Editing a nanobody against the RelE toxin

The target is RelE, the translational repressor of a toxin-antitoxin system from Alphaproteobacteria.

Target sequence: MSKPLHTVVETPDYVADAKRAGTTEAERQRSVDTYAKTPDYGDEIQGSGGFRKGRVAGRGKGRSGGYRVVSIYLDETTPVFLVAVLSKGDRENFTDAEVAEFKKVATAIKSARRRSKQR

Starting nanobody, numbered sequentially rather than by an antibody scheme: QVQLQESGGGLVQPGGSLRLSCAASGSTDSIWRTGWYRQAPGKQRELVAAIRGTGSINYADSVKGRFTISRDNAKNTVYLQMNSLKPEDTAVYYCTAKDLLSQVDYWGQGTQVTVSS

All structures and outcomes here are computed predictions, not experimental measurements.

Q: Do the nanobody edits G53D and G55D improve predicted binding to the target?

A: No, they make it far worse. Both CDR2 glycines sit lightly against target E98, and G53 also grazes target F102. With two aspartates there, the candidate has no reliable bound structure. A plausible cause is negative charge crowded against an acidic helix, though neither edit is tested alone.

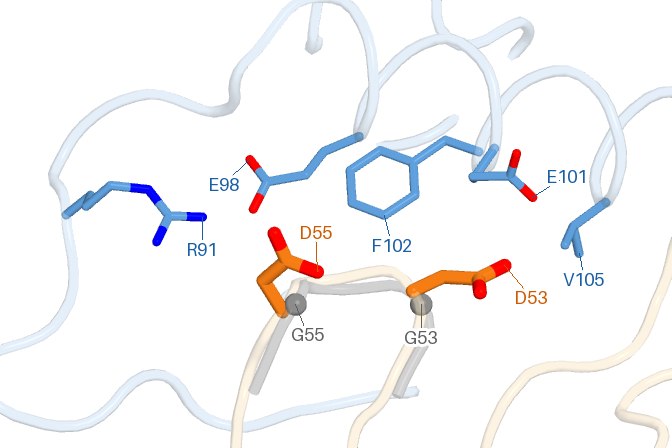
G53D and G55D near target E98, E101 and F102, with old side chains in gray, new ones in orange and target residues in blue. The close-ups each come from a single predicted structure, whose polar contacts are dashed; the description keeps to bonds found in a majority of the models.

Q: Is the effect of R52H with L100M on predicted affinity positive, negative, or null?

A: Negative. In CDR2, R52 lies against target D13 and forms a salt bridge with target D17, whereas the shorter, mostly uncharged histidine only brushes D13. In CDR3, methionine keeps L100's contact with target V83 and adds target V105. The lost charge pair may outweigh this and other new contacts.

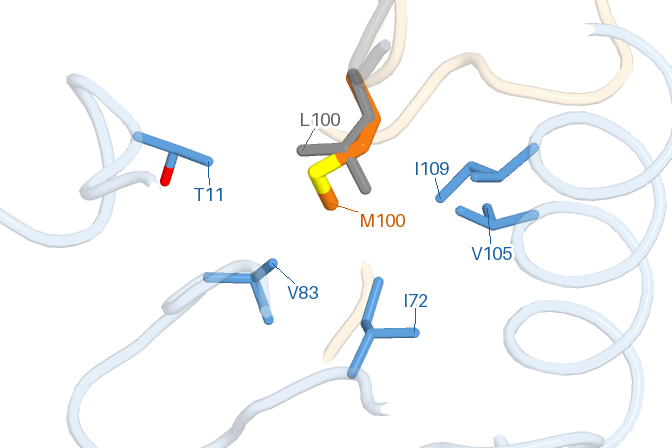
L100M beside target V83 and V105.

Q: Do S30K, G55P and L100M together hurt predicted binding?

A: Yes, badly. In the starting design, S30 in CDR1 grazes target V105 and A108, G55 grazes target E98, and L100 rests on target V83. The candidate cannot be placed confidently, so there are no new contacts to explain the drop. Proline may distort a backbone that glycine leaves flexible.

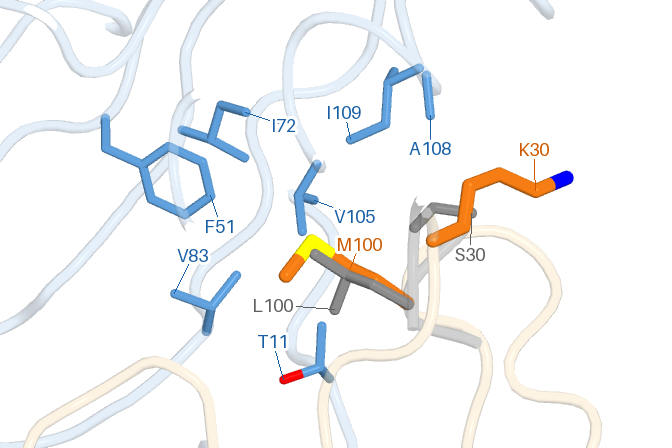
L100M and S30K with target V83, V105 and A108.

Q: Compare a candidate carrying G55S and D99E with the starting design: which is predicted to bind more tightly?

A: The candidate, which becomes the best design so far. Serine's hydroxyl makes a hydrogen bond to target E98, which glycine hardly reached. Binder position 99 has no lasting contact before or after. Elsewhere, binder S56 gains a hydrogen bond to target D90, and binder T54 and L100 reach target F102 and V105 respectively, so the benefit may be spread around.

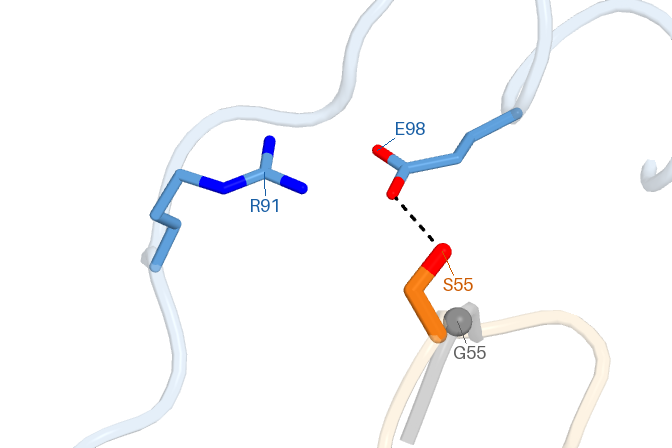
G55S beside target R91 and E98.

Q: Is S56T with L101F expected to be affinity-enhancing, affinity-reducing, or affinity-neutral?

A: Affinity-reducing, in the model. Threonine preserves serine's hydrogen bond to target D90. L101 in CDR3 touches target F81 and I109, but phenylalanine keeps only I109, and binder L100 loses target V105. In this setting the loop seems to sit less snugly.

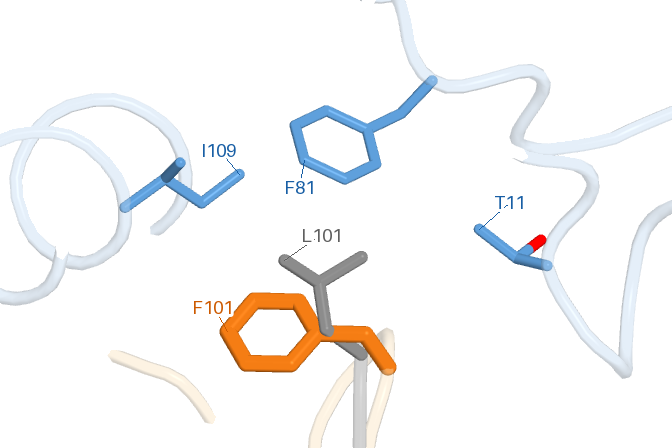
L101F among target T11, F81 and I109.

Q: Do W32S and T54Y improve modelled binding?

A: No, they make it much worse. The large ring of W32 in CDR1 spans the target's strand residues F51 and V83 and helix residues F102 and V105, and serine holds none of them. Tyrosine adds target A84 to T54's contacts with target F94 and F102, but binder R33 loses its salt bridge to target D13. Uncovering the hydrophobic patch is probably the main cost.

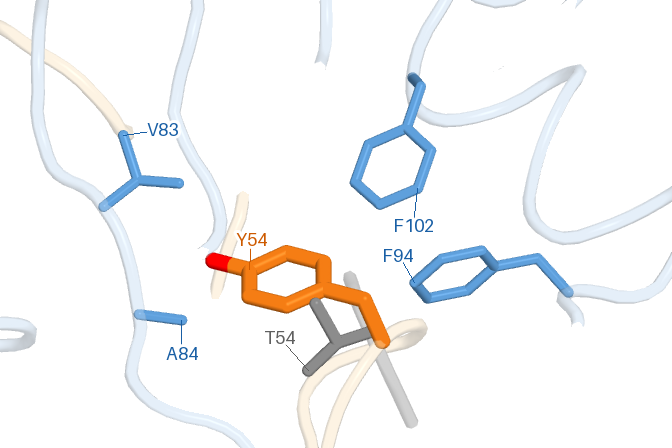
T54Y with target A84, F94 and F102.

Q: Is the predicted effect of R52L with L100P positive, negative, or null?

A: Strongly negative. Leucine gives up arginine's contacts with target D13 and D17 for target V70 and F102. Proline leaves target T11 and V83, keeping V105 and adding I109. The whole nanobody shifts, and its T54 comes away from target F94 and F102, suggesting that the new contacts replace a better arrangement.

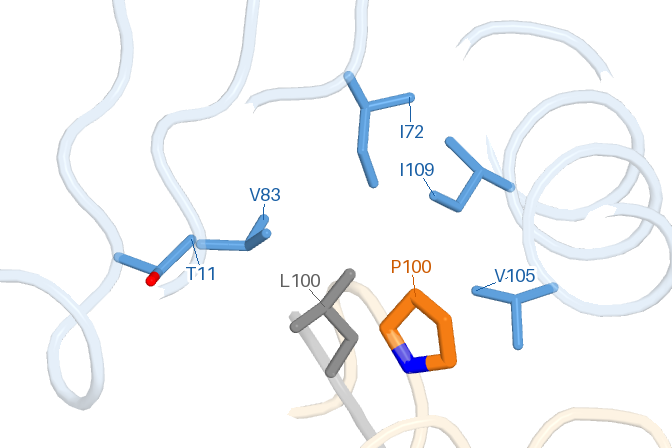
L100P near target T11, V83, V105 and I109.

Q: Do R33P and R52H hurt the nanobody's predicted binding?

A: Yes, severely. Binder R33 and R52 form salt bridges with target D13 and D17 respectively, and with both replaced no dependable complex emerges. That acidic helix probably needs a positive partner, although proline could also be disturbing CDR1.

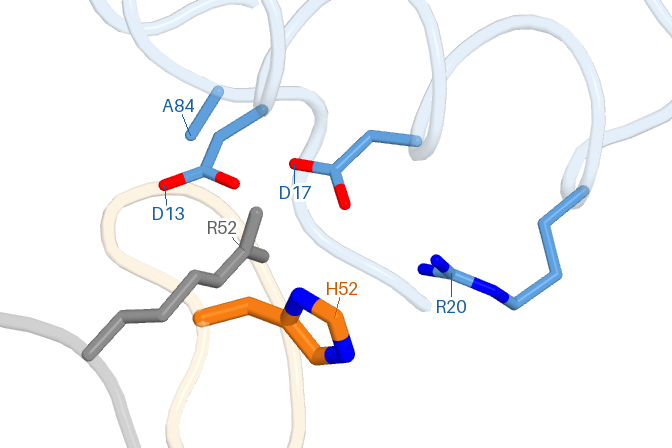
R52H, with the candidate laid onto the earlier design's pose, near target D13, D17 and R20.

Q: Compare a candidate carrying G53I, S55G and D105P with the best design so far: which is predicted to bind more tightly?

A: The candidate, and all three edits carry forward. Where G53 only skimmed the target helix, isoleucine lies against its E101, F102 and V105. Binder W32 trades target F102 and V105 for packing and a hydrogen bond with target D13. Restoring G55 sacrifices the hydrogen bond to target E98, and binder position 105 makes no stable contact either way. The added hydrophobic bulk at 53 is the likeliest benefit, though it is not isolated.

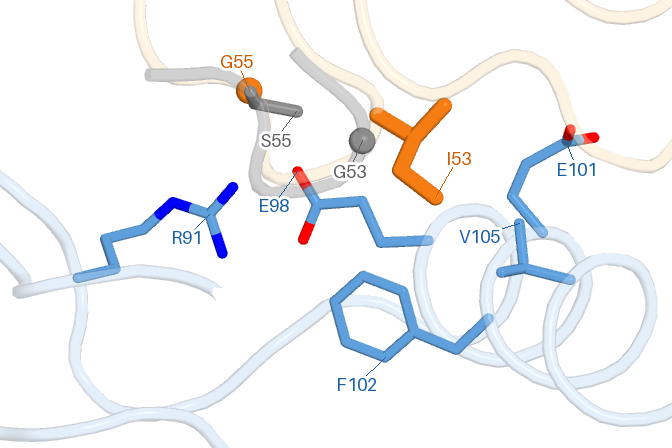
G53I and S55G along target E98, E101, F102 and V105.

Q: Categorise the prediction for D29V with R52Y: affinity-enhancing, affinity-reducing, or affinity-neutral.

A: Roughly affinity-neutral, so the prediction gives no reason to keep them. Valine loosens D29's contact with target K104. Tyrosine loses the salt bridge to target D17 and only grazes target D13 and R20. That bridge therefore looks dispensable here, perhaps because removing arginine also relieves repulsion from target R20, while binder W32 regains target F102.

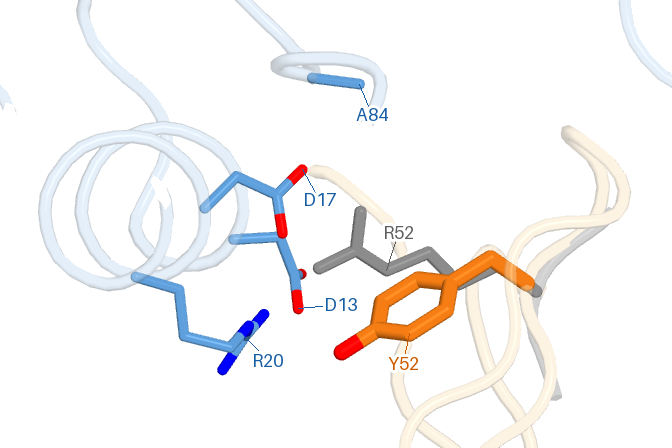
R52Y facing target D13, D17 and R20.

Q: Do R52N and L101I improve predicted binding?

A: No, they weaken it. Isoleucine keeps leucine's contact with target F81 and adds target I109, but asparagine scarcely reaches arginine's partner, target D17. Binder T54 and S56 also lose target F94 and D90 respectively. Since the tyrosine candidate managed without the salt bridge, this wider loosening of CDR2 may be what matters.

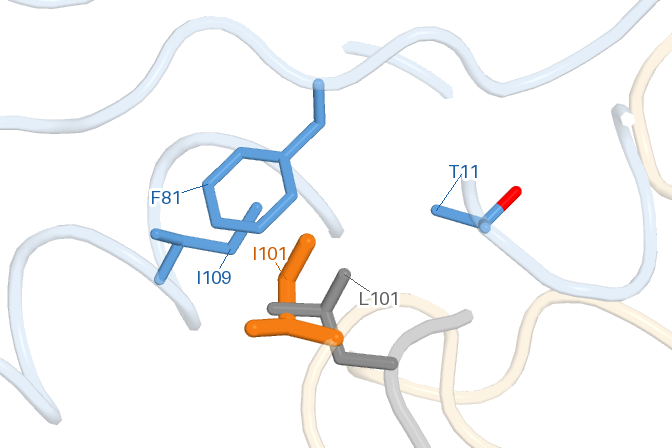
L101I beside target F81 and I109.

Q: Is the effect of S30W with G55N on computed affinity positive, negative, or null?

A: Negative. Tryptophan turns serine's glancing contact into packing against target A108, I109 and A112. Asparagine rests on target E98 and hydrogen-bonds to it, which glycine did not. Both look like gains, so the contacts do not explain this result.

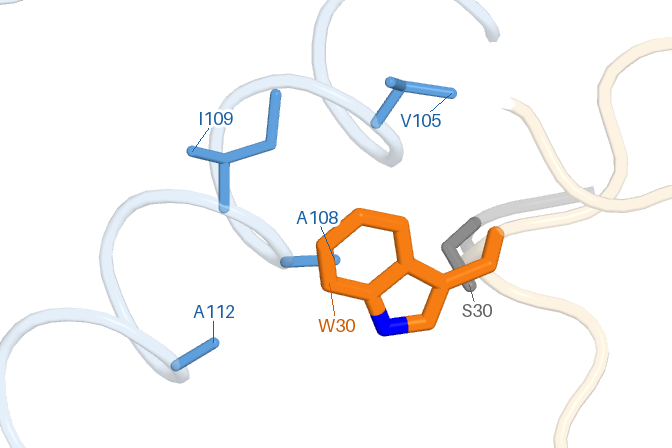
S30W against target A108, I109 and A112.

Q: Do D29N and K98G hurt predicted binding?

A: Yes, they do. Asparagine keeps aspartate's contact with target K104 but lacks its complementary charge. Glycine removes K98's light touch on target D13, and binder W32 loses its hydrogen bond to that residue while regaining target F102 and V105. Weaker charge attraction or a floppier CDR3 could be responsible.

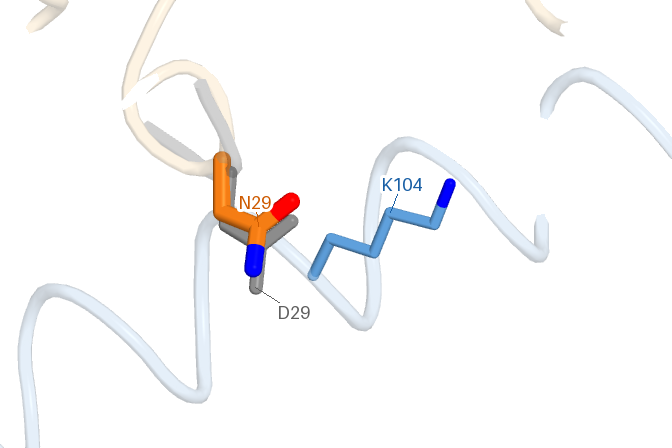
D29N next to target K104.

Q: Compare a candidate carrying L101F and S102A with the best design so far: which is expected to bind more tightly?

A: The prediction favors the candidate, so both edits stay. Leucine here contacts only target F81, while phenylalanine reaches target T11, F81 and I109. Alanine brushes target P12, where serine had no lasting contact. L101F previously fared worse alongside S56T and missed target F81, so the ring's fit appears to depend on the surrounding sequence.

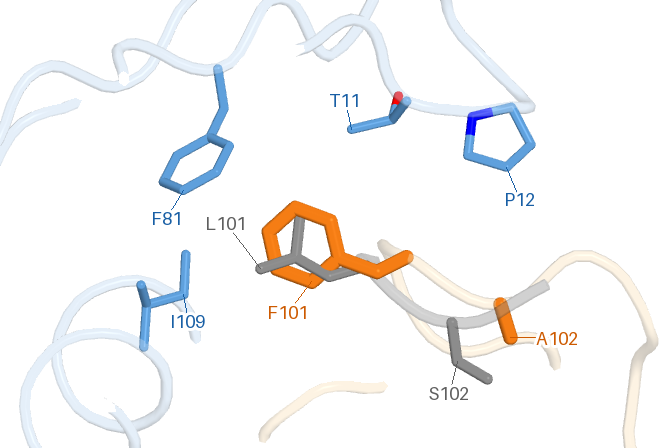
L101F and S102A with target T11, P12, F81 and I109.

Q: Is R52D with F101W predicted to be affinity-enhancing, affinity-reducing, or affinity-neutral?

A: The prediction is affinity-reducing. Aspartate replaces the salt bridge to target D17 with a pairing of like charges. Tryptophan loses phenylalanine's close packing and only skims target P12 and I109. Repulsion and an oversized ring may both contribute.

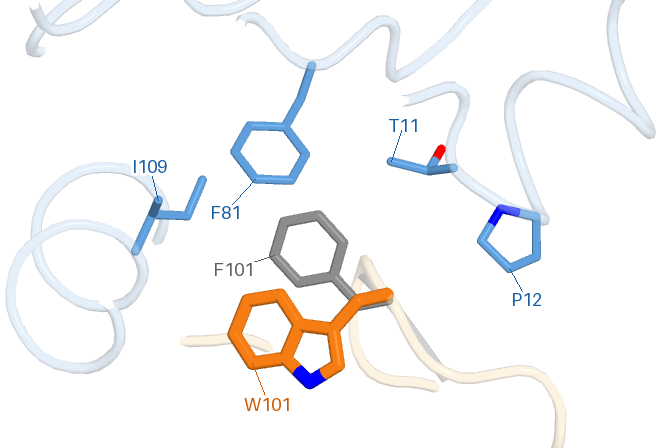
F101W near target T11, P12, F81 and I109.

Q: Do I53K and S56F improve modelled binding?

A: No, they make it worse. Lysine keeps isoleucine's contacts with target E101 and F102, adds target V105 and forms a salt bridge with E101. Phenylalanine lies against target D90 but cannot replace serine's hydrogen bond. Covering that carboxylate with a nonpolar ring, or partly burying lysine's charge, may cost more than the bridge returns.

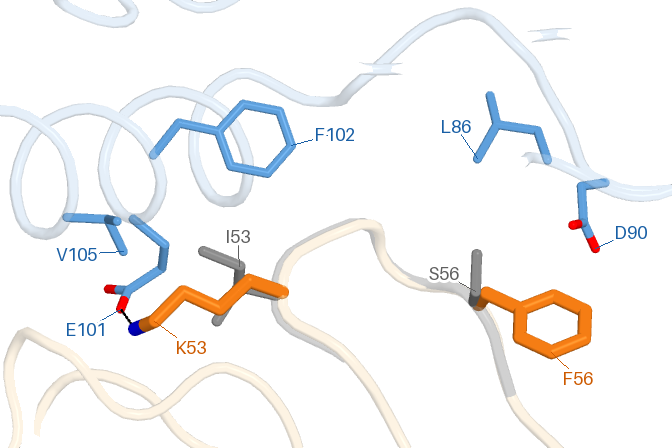
I53K and S56F with target D90, E101, F102 and V105.

Q: Is the effect of S30L with Q103E on predicted affinity positive, negative, or null?

A: Positive, and both edits are kept. Serine only grazed target V105, while leucine settles against target A108. Glutamate rests on target P12 as glutamine did, and binder T54 regains its contact with target F94. A medium-sized hydrophobic residue plausibly suits the helix surface around target A108, though the new charge at binder position 103 may also count.

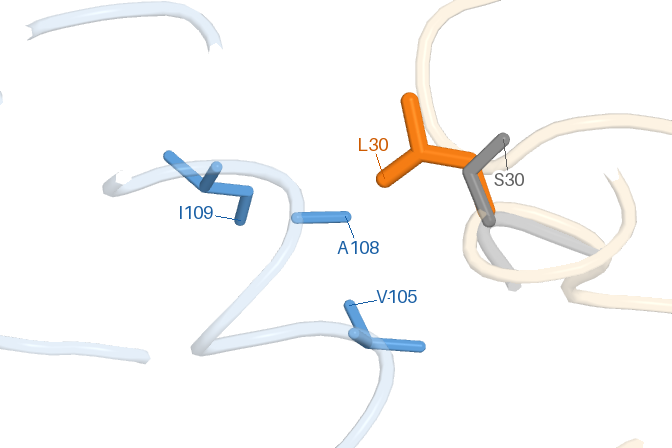
S30L beside target V105, A108 and I109.

Q: Do W32F and I53Y hurt predicted binding?

A: Yes, greatly. Phenylalanine keeps target F51 and V83 and picks up target F102, but loses tryptophan's contact with target D13. Tyrosine keeps target E101 but loses isoleucine's hold on F102. These two binder positions share one patch, so shrinking one and enlarging the other may spoil their joint fit.

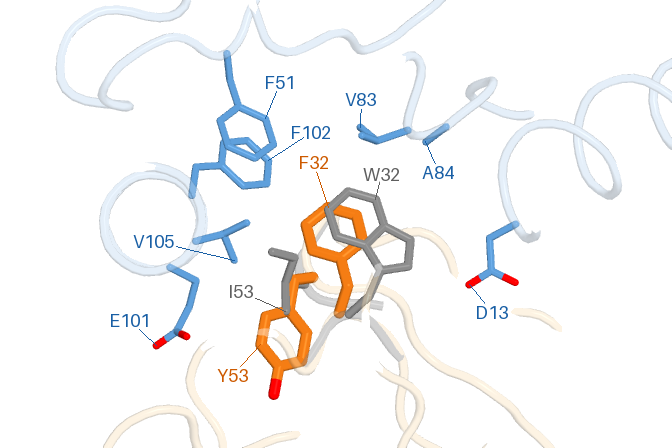
W32F and I53Y among target D13, F51, V83, E101 and F102.

The best design overall carries S30L, G53I, D99E, L101F, S102A, Q103E and D105P. It is predicted to bind far better than the start, and its interface is modelled with confidence.

Final sequence: QVQLQESGGGLVQPGGSLRLSCAASGSTDLIWRTGWYRQAPGKQRELVAAIRITGSINYADSVKGRFTISRDNAKNTVYLQMNSLKPEDTAVYYCTAKELFAEVPYWGQGTQVTVSS

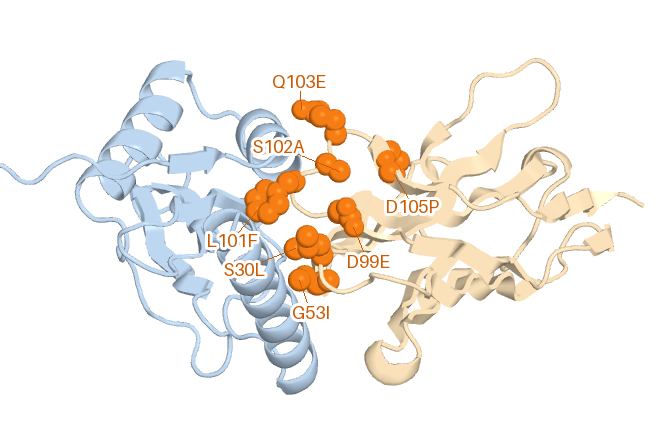
The final complex, with the target in pale blue, the binder in pale orange and side chains that differ from the start as orange spheres.

The predictions favor a binder that covers RelE's hydrophobic strands and neighboring helix with side chains of matching size. That means tryptophan at 32 on target F51 and V83, isoleucine at 53 on target E101 and F102, and leucine at 30 on target A108. In CDR3, leucine at 100 covers target T11 and V83, and phenylalanine at 101, which did well alongside alanine at 102, covers target T11, F81 and I109. All edits came in groups, so these individual preferences are inferences.

Around that core, the predictions favor positive partners for the target's acids. In the final model, binder R33, R52 and K98 pair with target D13, R52 also pairs with target D17, and framework R71 pairs with target E101. Small hydroxyl-bearing residues serve the target's loop, with binder T54 against target F94 and binder S56 hydrogen-bonded to target D90.

The predictions argue against acids at binder positions 52, 53 and 55, prolines at 33, 55 and 100, and smaller residues at 32. Among replacements for R52, only tyrosine appears in a candidate that holds level. Extra bulk also deserves caution: candidates with tryptophan at 30 or 101, tyrosine at 53 or phenylalanine at 56 are all predicted to bind worse, even when they gain contacts.